The target was a CopG family transcriptional regulator from Acuticoccus, possibly a single domain of it.

Target sequence: MSRTSLLRAAMLAVAAMGVTPAIAADPSEHTMHVYKTPWCGCCGSWTDYMKSLGYRVEVTELDDLTSLRRQAAVPDEVRGCHITAVDGYVLEGHVPPEAIAKLLDERPDVHGIAVPGMPRGSIGMGDDPKARYDVVTFGAGTAQNSSIFYQAGR

Starting minibinder sequence: DIITIILIIIQIIIMYEQYKRIYNAMKRAIKRAKKPGPKGKSYIKYLKKRMKKLYKQYIFQLKILLYLLLL

Computed backbone of the complex, before any changes:
Amino acid sequence: MSRTSLLRAAMLAVAAMGVTPAIAADPSEHTMHVYKTPWCGCCGSWTDYMKSLGYRVEVTELDDLTSLRRQAAVPDEVRGCHITAVDGYVLEGHVPPEAIAKLLDERPDVHGIAVPGMPRGSIGMGDDPKARYDVVTFGAGTAQNSSIFYQAGR
Amino acid sequence: DIITIILIIIQIIIMYEQYKRIYNAMKRAIKRAKKPGPKGKSYIKYLKKRMKKLYKQYIFQLKILLYLLLL
């Protein structure tokens, strides 16, 4: 290859290595479809917090999330209190905004991420400055195993 | 040659515009995240760390393109 061709290849490689879409970083570019029961106060608090960060939020209230959770292929092991769809990903439970931002930046080959249960101090579960809890993946490529995606409070 | 120089300059301009859009989007996200309590502070810290990483990536790429202009 000539020096000119090598220089052009280097320019294209540099451009490809550094591009991060502004859209992924800006909550207002994303719509969250939240599915919760009408009586889940903590789910409502989580939803309001996401709206306050600038996410567009559409809420559907269902009396029972079992069928939707099955369709979304959320394993019983990672079950939380509500389900959110965003940019083709499934969020289960009280997923913190840091993990959501990481998910949309990295776009890993997983079906979704989850916060199992309702950990004290997670979004919508009161304030606890010492709260630590894991966000885990589910539906990774050909693997069925969950792995730690983000550690809140660390 | 002159065509290669022009293409490098165009790439520098494109990279600057892309970086500027991301920088402004993250400033908006930080402004919206300013709420009382530890949850807002943690998220702002995460966004600021991400901004620093993006700045370093941009500067690294810019240095490479500037070196190519010197060849």

All structures and binding effects described here were predicted by computation, and none was measured in a laboratory.

The first candidate carried S42P+L71Q. Ser42, early in the binder's second helix, hydrogen-bonded to the target's Glu98, while the C-terminal Leu71 made no lasting contact. With both swaps, affinity was predicted to rise, and the candidate became the parent sequence. Pro42 packed against Glu98, Gln71 grazed the target's Arg3, and the binder's Tyr43 and Tyr46 traded some contacts with Glu98 for packing on Ala101 and a hydrogen bond to Asp105, respectively. Proline often suits the start of a helix, although neither swap was tested alone.

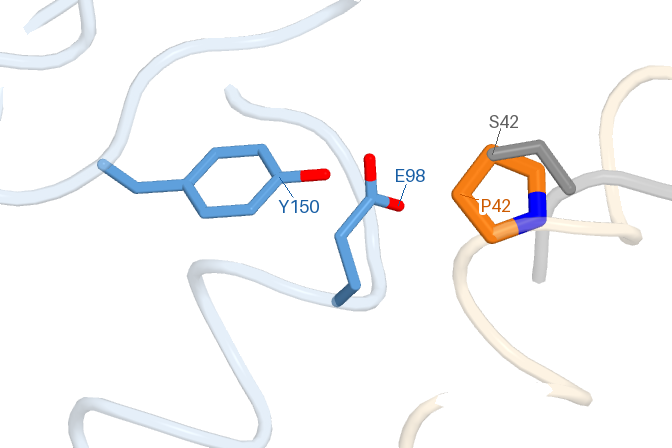
S42P beside the target's Glu98 and Tyr150, with the old side chain gray, the new one orange and target residues blue. Dashes in these pictures mark polar contacts in a single prediction; the text counts only contacts that most of the models share.

R50K altered a second-helix arginine that touched the target's Pro21 and formed a salt bridge with its Asp105. The swap was judged likely to be neutral for binding and was not kept. Lysine lost Pro21 but preserved the bridge, suggesting that the positive charge mattered more than the group carrying it.

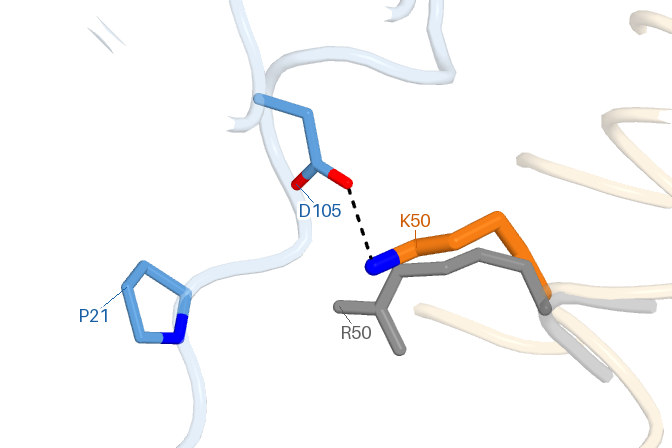
R50K with the target's Pro21 and Asp105.

I22L+R32D changed the binder's first helix, where Ile22 rested on the target's Ala22, and Arg32 paired with its Asp26 and lay against Leu53. The computed binding call was a large loss, so the parent sequence stayed. No reliable pose emerged. A carboxylate near Asp26 could have turned attraction into repulsion, but Leu22 may also have contributed.

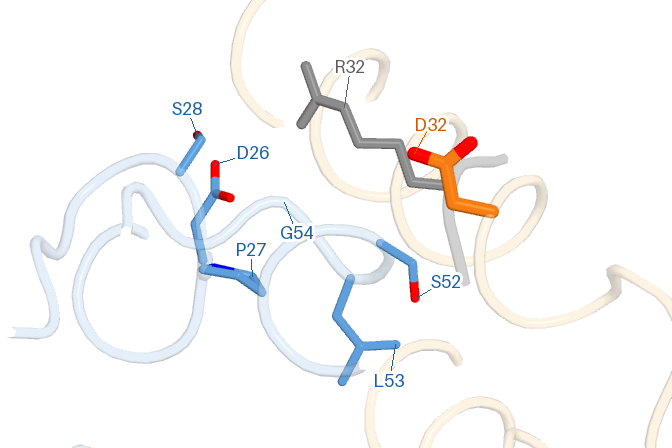
R32D near the target's Asp26, Ser52, Leu53 and Gly54.

In I5K+I22A+K39N, the binder's Ile5 had no steady partner and Ile22 touched the target's Ala22. Lys39, in the loop between the helices, packed on the target's Tyr49 and Ile123, hydrogen-bonded to the backbone of Ser122 and Gly126, and formed a salt bridge with Asp127. This binder was predicted to outperform the parent sequence and replaced it. In a shifted pose, Asn39 kept Tyr49 and Ile123 and hydrogen-bonded to Asp127, while Lys5 remained free and the binder's Ala22 only brushed the target. A compact polar residue may have fitted the loop site better, though the credit could not be divided.

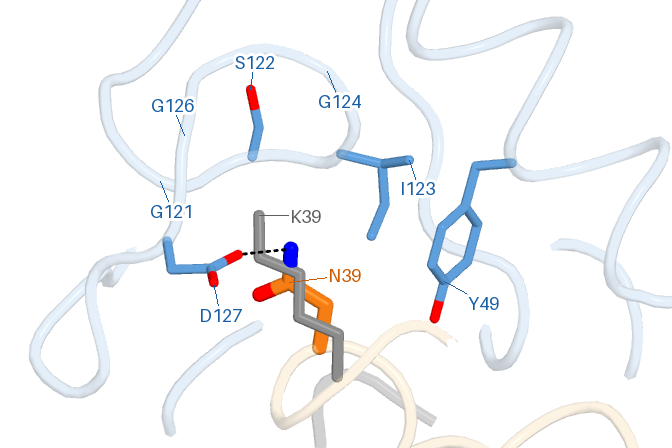
K39N among the target's Tyr49, Ser122, Ile123, Gly126 and Asp127.

Y43W enlarged a second-helix ring that sat against the target's Leu53, Pro97 and Glu98. With tryptophan there, the modelled complex was far less stable, and the swap was dropped. The binder had no dependable placement, probably because a site that accommodated tyrosine lacked room for an indole.

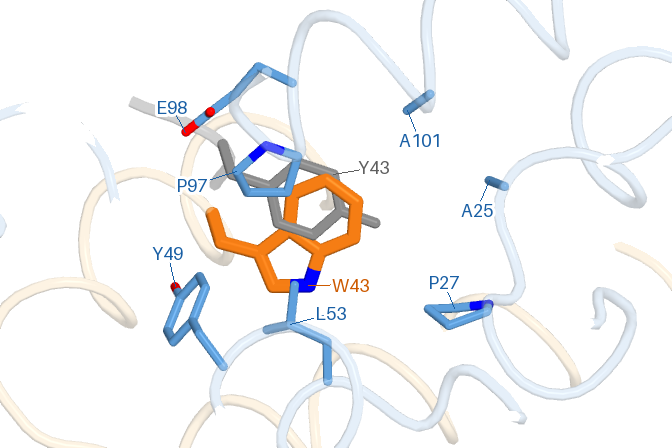
Y43W with the target's Leu53, Pro97, Glu98 and Ala101.

The next candidate combined Q11R+A29L+Y46F. The binder's Gln11 had no regular contact, Ala29 grazed the target's Pro27, and Tyr46 packed on Ala101 and Lys102 while hydrogen-bonding to Asp105. With these swaps, affinity was expected to fall sharply, and they were discarded. The pose moved, bringing Arg11 onto the target's Ala16, Leu29 onto Pro27 and Leu53, and Phe46 onto Glu98 and Ala101. Phenylalanine could not bond to Asp105, and the binder's Asn39 and Gly40 also lost hydrogen bonds. Either the missing hydroxyl or crowding by Leu29 could have been responsible.

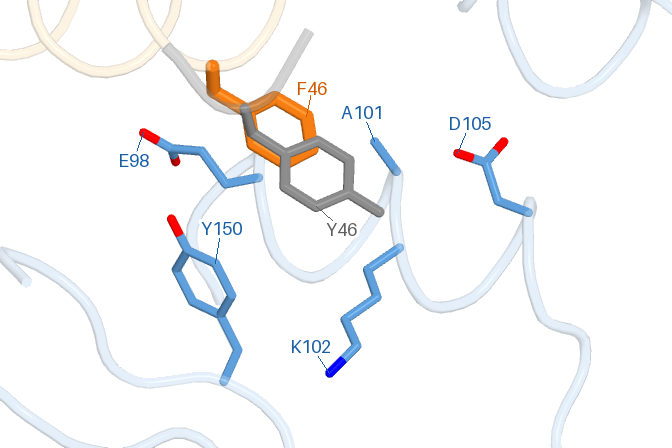
Y46F with the target's Glu98, Ala101, Lys102 and Asp105.

G40S added a side chain at the start of the second helix, where the glycine backbone hydrogen-bonded to the target's Tyr49. It was predicted to be neutral for binding, leaving the parent sequence in place. Serine also bonded to Tyr49, apparently exchanging one interaction for an equivalent.

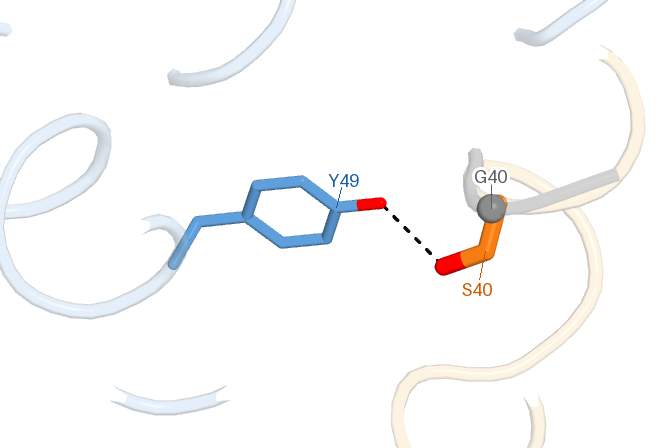
G40S beside the target's Tyr49.

Q11W+Q18L replaced first-helix glutamines, of which Gln11 lacked a stable contact and Gln18 just reached the target's Val19. The computed call was essentially no change, and neither swap was retained. Trp11 spread over the target's Leu12, Ala15 and Ala16, and Leu18 packed on Val19. Extra nonpolar contact along this stretch seemed to count for little.

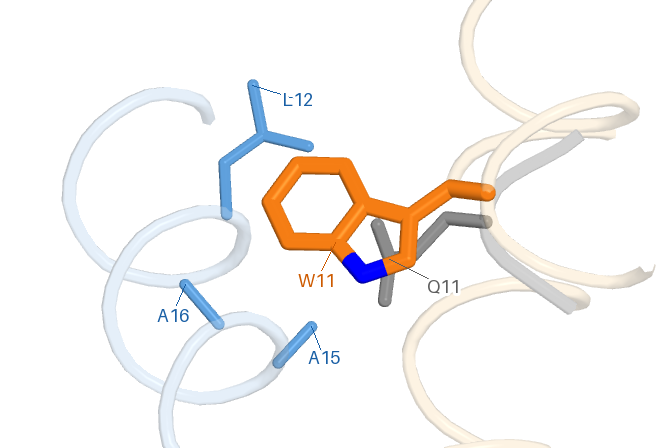
Q11W with the target's Leu12, Ala15 and Ala16.

Q11A+R32F shortened the unengaged Gln11 and replaced Arg32, which now lay on the target's Leu53 and Gly54. In the prediction this binder performed like the parent sequence, which was kept. Ala11 found no partner, and in a shifted pose Phe32 met the target's Ser52. The target's Tyr49 gained the binder's Ala33 and Lys35 but lost packing from Pro36 and Asn39, changes that may have cancelled out.

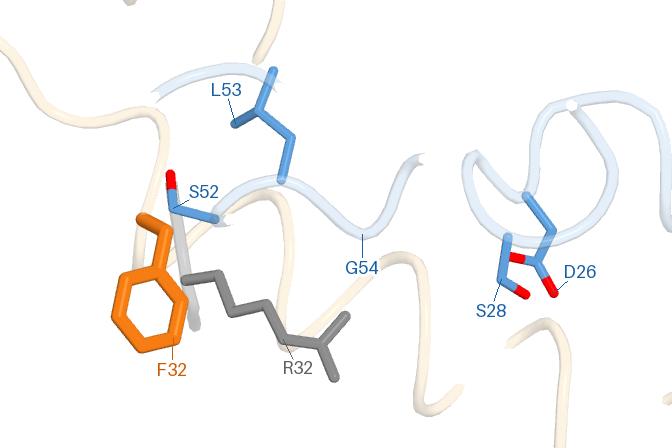
R32F near the target's Ser52, Leu53 and Gly54.

A33L lengthened a residue at the entrance to the binder's loop that only skimmed the target's Leu53. The complex was predicted to be much less stable, and the swap was rejected. Leu33 did pack on Leu53, but the binder's Pro36 came away from the target's Tyr49. The added bulk may have disturbed the seating of the loop, although the contacts alone hardly explained so large a loss.

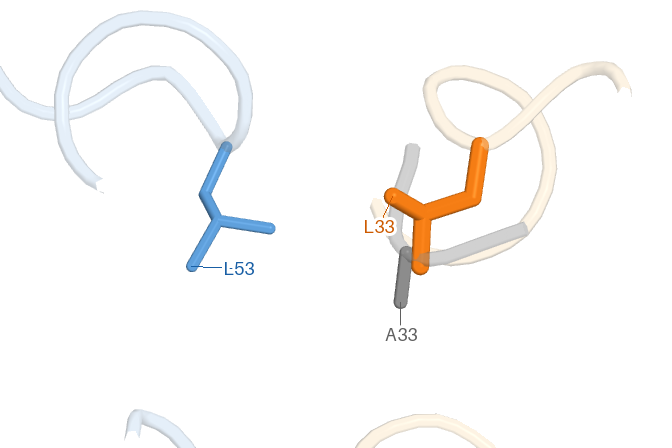
A33L beside the target's Leu53.

In Q18I+P38R+N39Y, the binder's Gln18 grazed the target's Val19, Pro38 lay on Asp127, and Asn39 packed on Tyr49 and Ile123 and bonded to Asp127. With this combination, predicted affinity fell, so the parent sequence stood. Ile18 packed on Val19, and Arg38 scarcely reached the target's Pro129. Tyr39 extended to Pro97, Asp128 and Pro129 and hydrogen-bonded to Glu98, which lost its contact with the binder's Pro42. The wider footprint perhaps failed to repay the loss of a rigid proline and a compact asparagine in the loop.

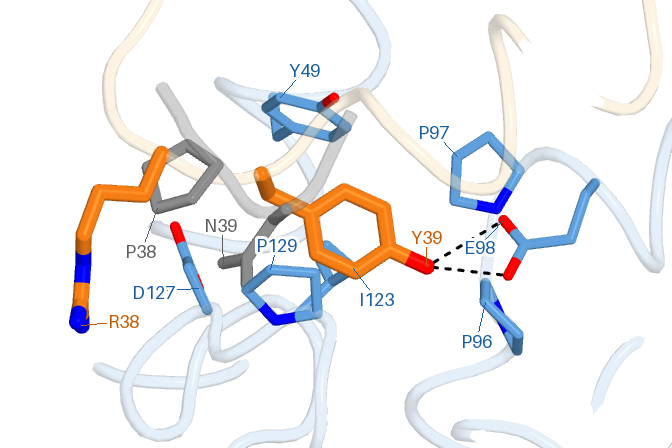
N39Y and P38R with the target's Tyr49, Pro97, Glu98, Ile123, Asp127 and Pro129.

R21F+Y46F+Q71S involved the binder's Arg21, which brushed the target's Ile23, its Tyr46, which touched Ala101 and Lys102 and bonded to Asp105, and its unattached Gln71. The set was judged likely to be strongly detrimental to binding and was abandoned. Phe21 packed on Ile23, Ser71 hydrogen-bonded to the target's Arg8, and Phe46 kept its packing but had no bond to Asp105. Both candidates containing Y46F had thus suffered large predicted losses, implicating the hydroxyl without isolating its effect.

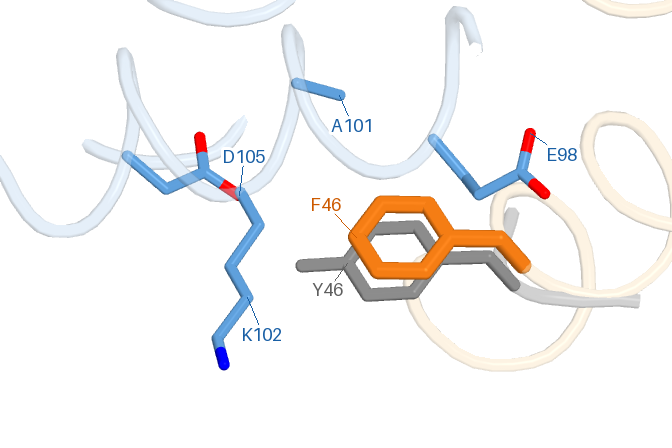
Y46F among the target's Glu98, Ala101, Lys102 and Asp105.

Q11L, on its own, replaced the first-helix glutamine that had no consistent partner. The predicted binding call was no real change, and the parent sequence remained. Leu11 reached the target's Met11, but the similar results with alanine and tryptophan suggested that this position contributed little.

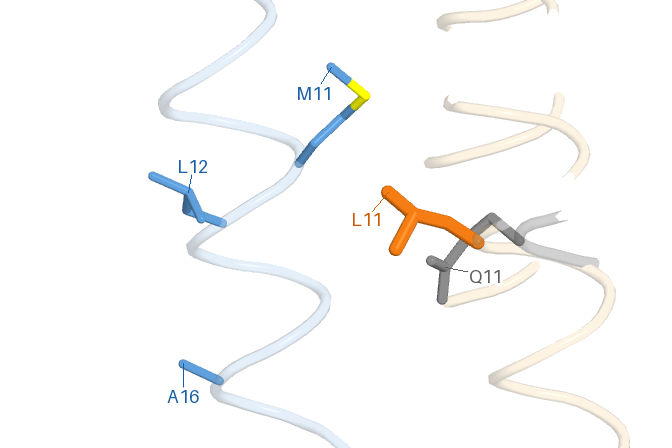
Q11L with the target's Met11, Leu12 and Ala16.

R32M changed the arginine at the end of the first helix that rested on the target's Leu53 and Gly54. The binder bearing it was predicted to outperform the parent sequence and took its place. Met32 packed on the target's Ser52 and Leu53. The binder's Met26 gained the target's Ala25, and its Lys35 settled on Tyr49 and Ile123, while Pro36 and Asn39 stopped packing on Tyr49. A flexible, uncharged chain probably fitted this surface better than arginine, aspartate or a rigid phenyl ring, although the latter two had been tried only alongside other swaps.

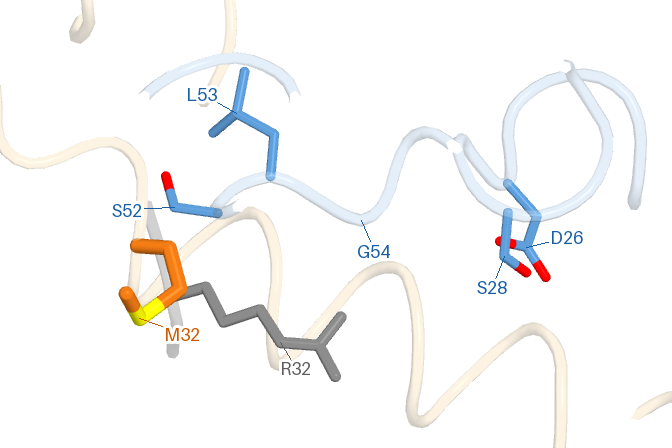
R32M near the target's Asp26, Ser52, Leu53 and Gly54.

The following candidate carried D1E+N39R+Q57A. The binder's Asp1 was free, and Gln57 lightly touched the target's Val19, Pro21 and Ala22. Asn39 now packed on the target's Ile123 and hydrogen-bonded to Tyr49, Tyr133 and the backbone of Gly121. With these swaps the modelled complex was far less stable, and none was adopted. Glu1 stayed free, Ala57 grazed the target's Gly18, and in an altered pose Arg39 lay on Tyr49 and formed a salt bridge with Asp127. That bridge apparently could not replace asparagine's hydrogen bonds. Lysine and tyrosine had also accompanied poorer predictions than asparagine here, though always with other changes.

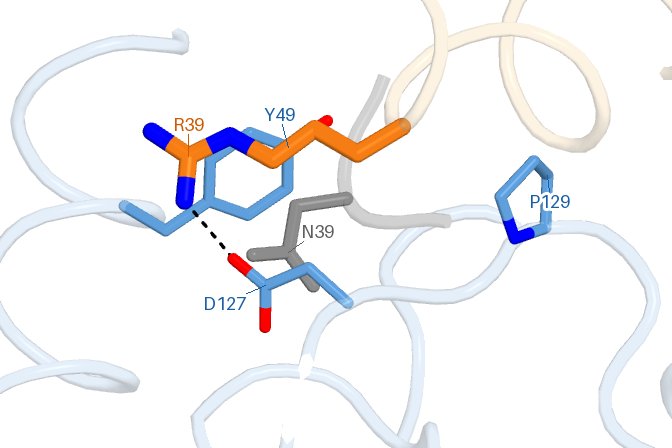
N39R with the target's Tyr49, Asp127 and Pro129, the old binder being laid onto the new pose.

L65Q+L68Y replaced leucines late in the second helix, neither of which held a steady contact. With the pair, affinity was expected to stay about level, and the parent sequence was unchanged. Gln65 brushed the target's Met11, Leu12 and Ala15, and Tyr68 packed on Met11, while the binder's Leu54 left Val19. Contacts with the target's N-terminal stretch again appeared to offer little net benefit.

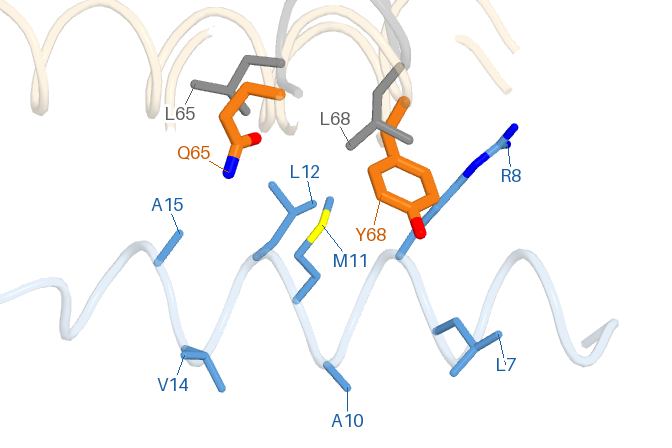
L68Y and L65Q near the target's Met11, Leu12 and Ala15.

P42A+Y58P removed the proline that lay on the target's Glu98 and introduced another in place of Tyr58, which packed on Val19. The pair was predicted to be severely detrimental to binding and was set aside. Ala42 only skimmed the target's Glu98 and Tyr150, Pro58 had no lasting contact, and the shifted pose cost the binder's Met32, Lys35 and Pro36 some packing. A proline in mid-helix breaks backbone hydrogen bonding and was a plausible cause, though losing Pro42 may have mattered too.

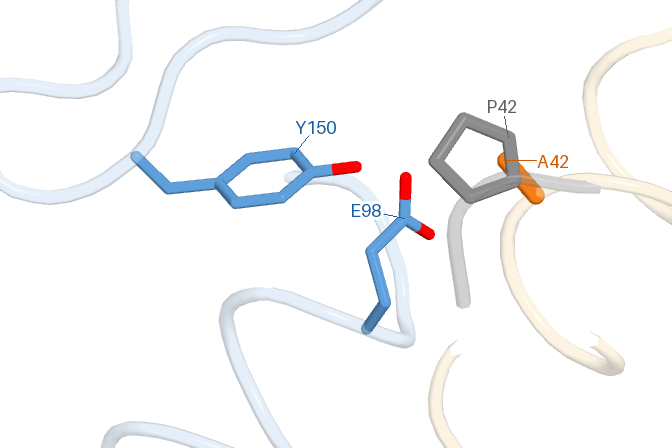
P42A beside the target's Glu98 and Tyr150.

In Q18Y+Y19F+R50G, the binder's Gln18 grazed the target's Val19 and Ile23, and Tyr19 grazed Val19. Arg50 packed on the target's Ala25 and formed the salt bridge with Asp105. The computed call was a heavy loss, and the parent sequence was retained. No trustworthy pose was found. Glycine would remove the charge that lysine had preserved and could loosen the helix, but the aromatic swaps could not be ruled out.

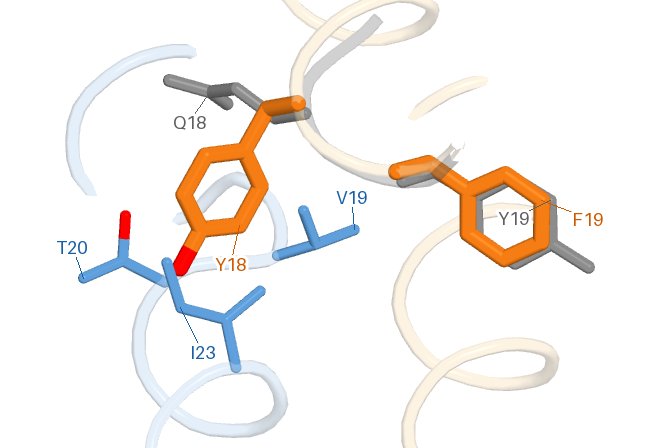
Q18Y and Y19F near the target's Val19, Thr20 and Ile23, with the variant laid onto the earlier design's pose.

The best design overall carried I5K+I22A+R32M+K39N+S42P+L71Q. It was predicted to bind far better than the starting sequence, with a confidently modelled interface.

Final sequence: DIITKILIIIQIIIMYEQYKRAYNAMKRAIKMAKKPGPNGKPYIKYLKKRMKKLYKQYIFQLKILLYLLLQ

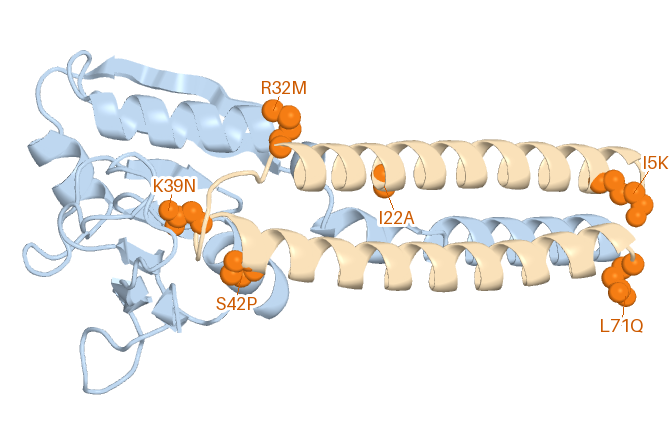
The final complex, with the target pale blue, the binder pale orange and the side chains that differ from the start shown as orange spheres.

The predictions favored an interface carried by the binder's loop and the adjoining ends of its helices. In the loop, they preferred a compact polar Asn39, hydrogen-bonded to the target's Tyr49, Gly121 and Tyr133, supported by Lys35 paired with Asp127 and by close packing from Pro36 and Pro38. Just before the loop, they favored a flexible nonpolar Met32 against the target's Ser52 and Leu53, followed by a small residue at position 33. On the second helix, the favored arrangement placed Pro42 on the target's Glu98 and Tyr43 against Leu53, Pro97 and Ala101, with the Tyr46 hydroxyl and an arginine or lysine at position 50 both directed at Asp105.

The clearest things to avoid, each tested alone, were tryptophan at binder position 43 and leucine at 33. Combined swaps also cast suspicion on aspartate at 32, long or bulky residues at 39, phenylalanine at 46, glycine at 50 and proline at 58. Added packing from positions 11, 18 and 68 against the target's N-terminal stretch brought no predicted advantage.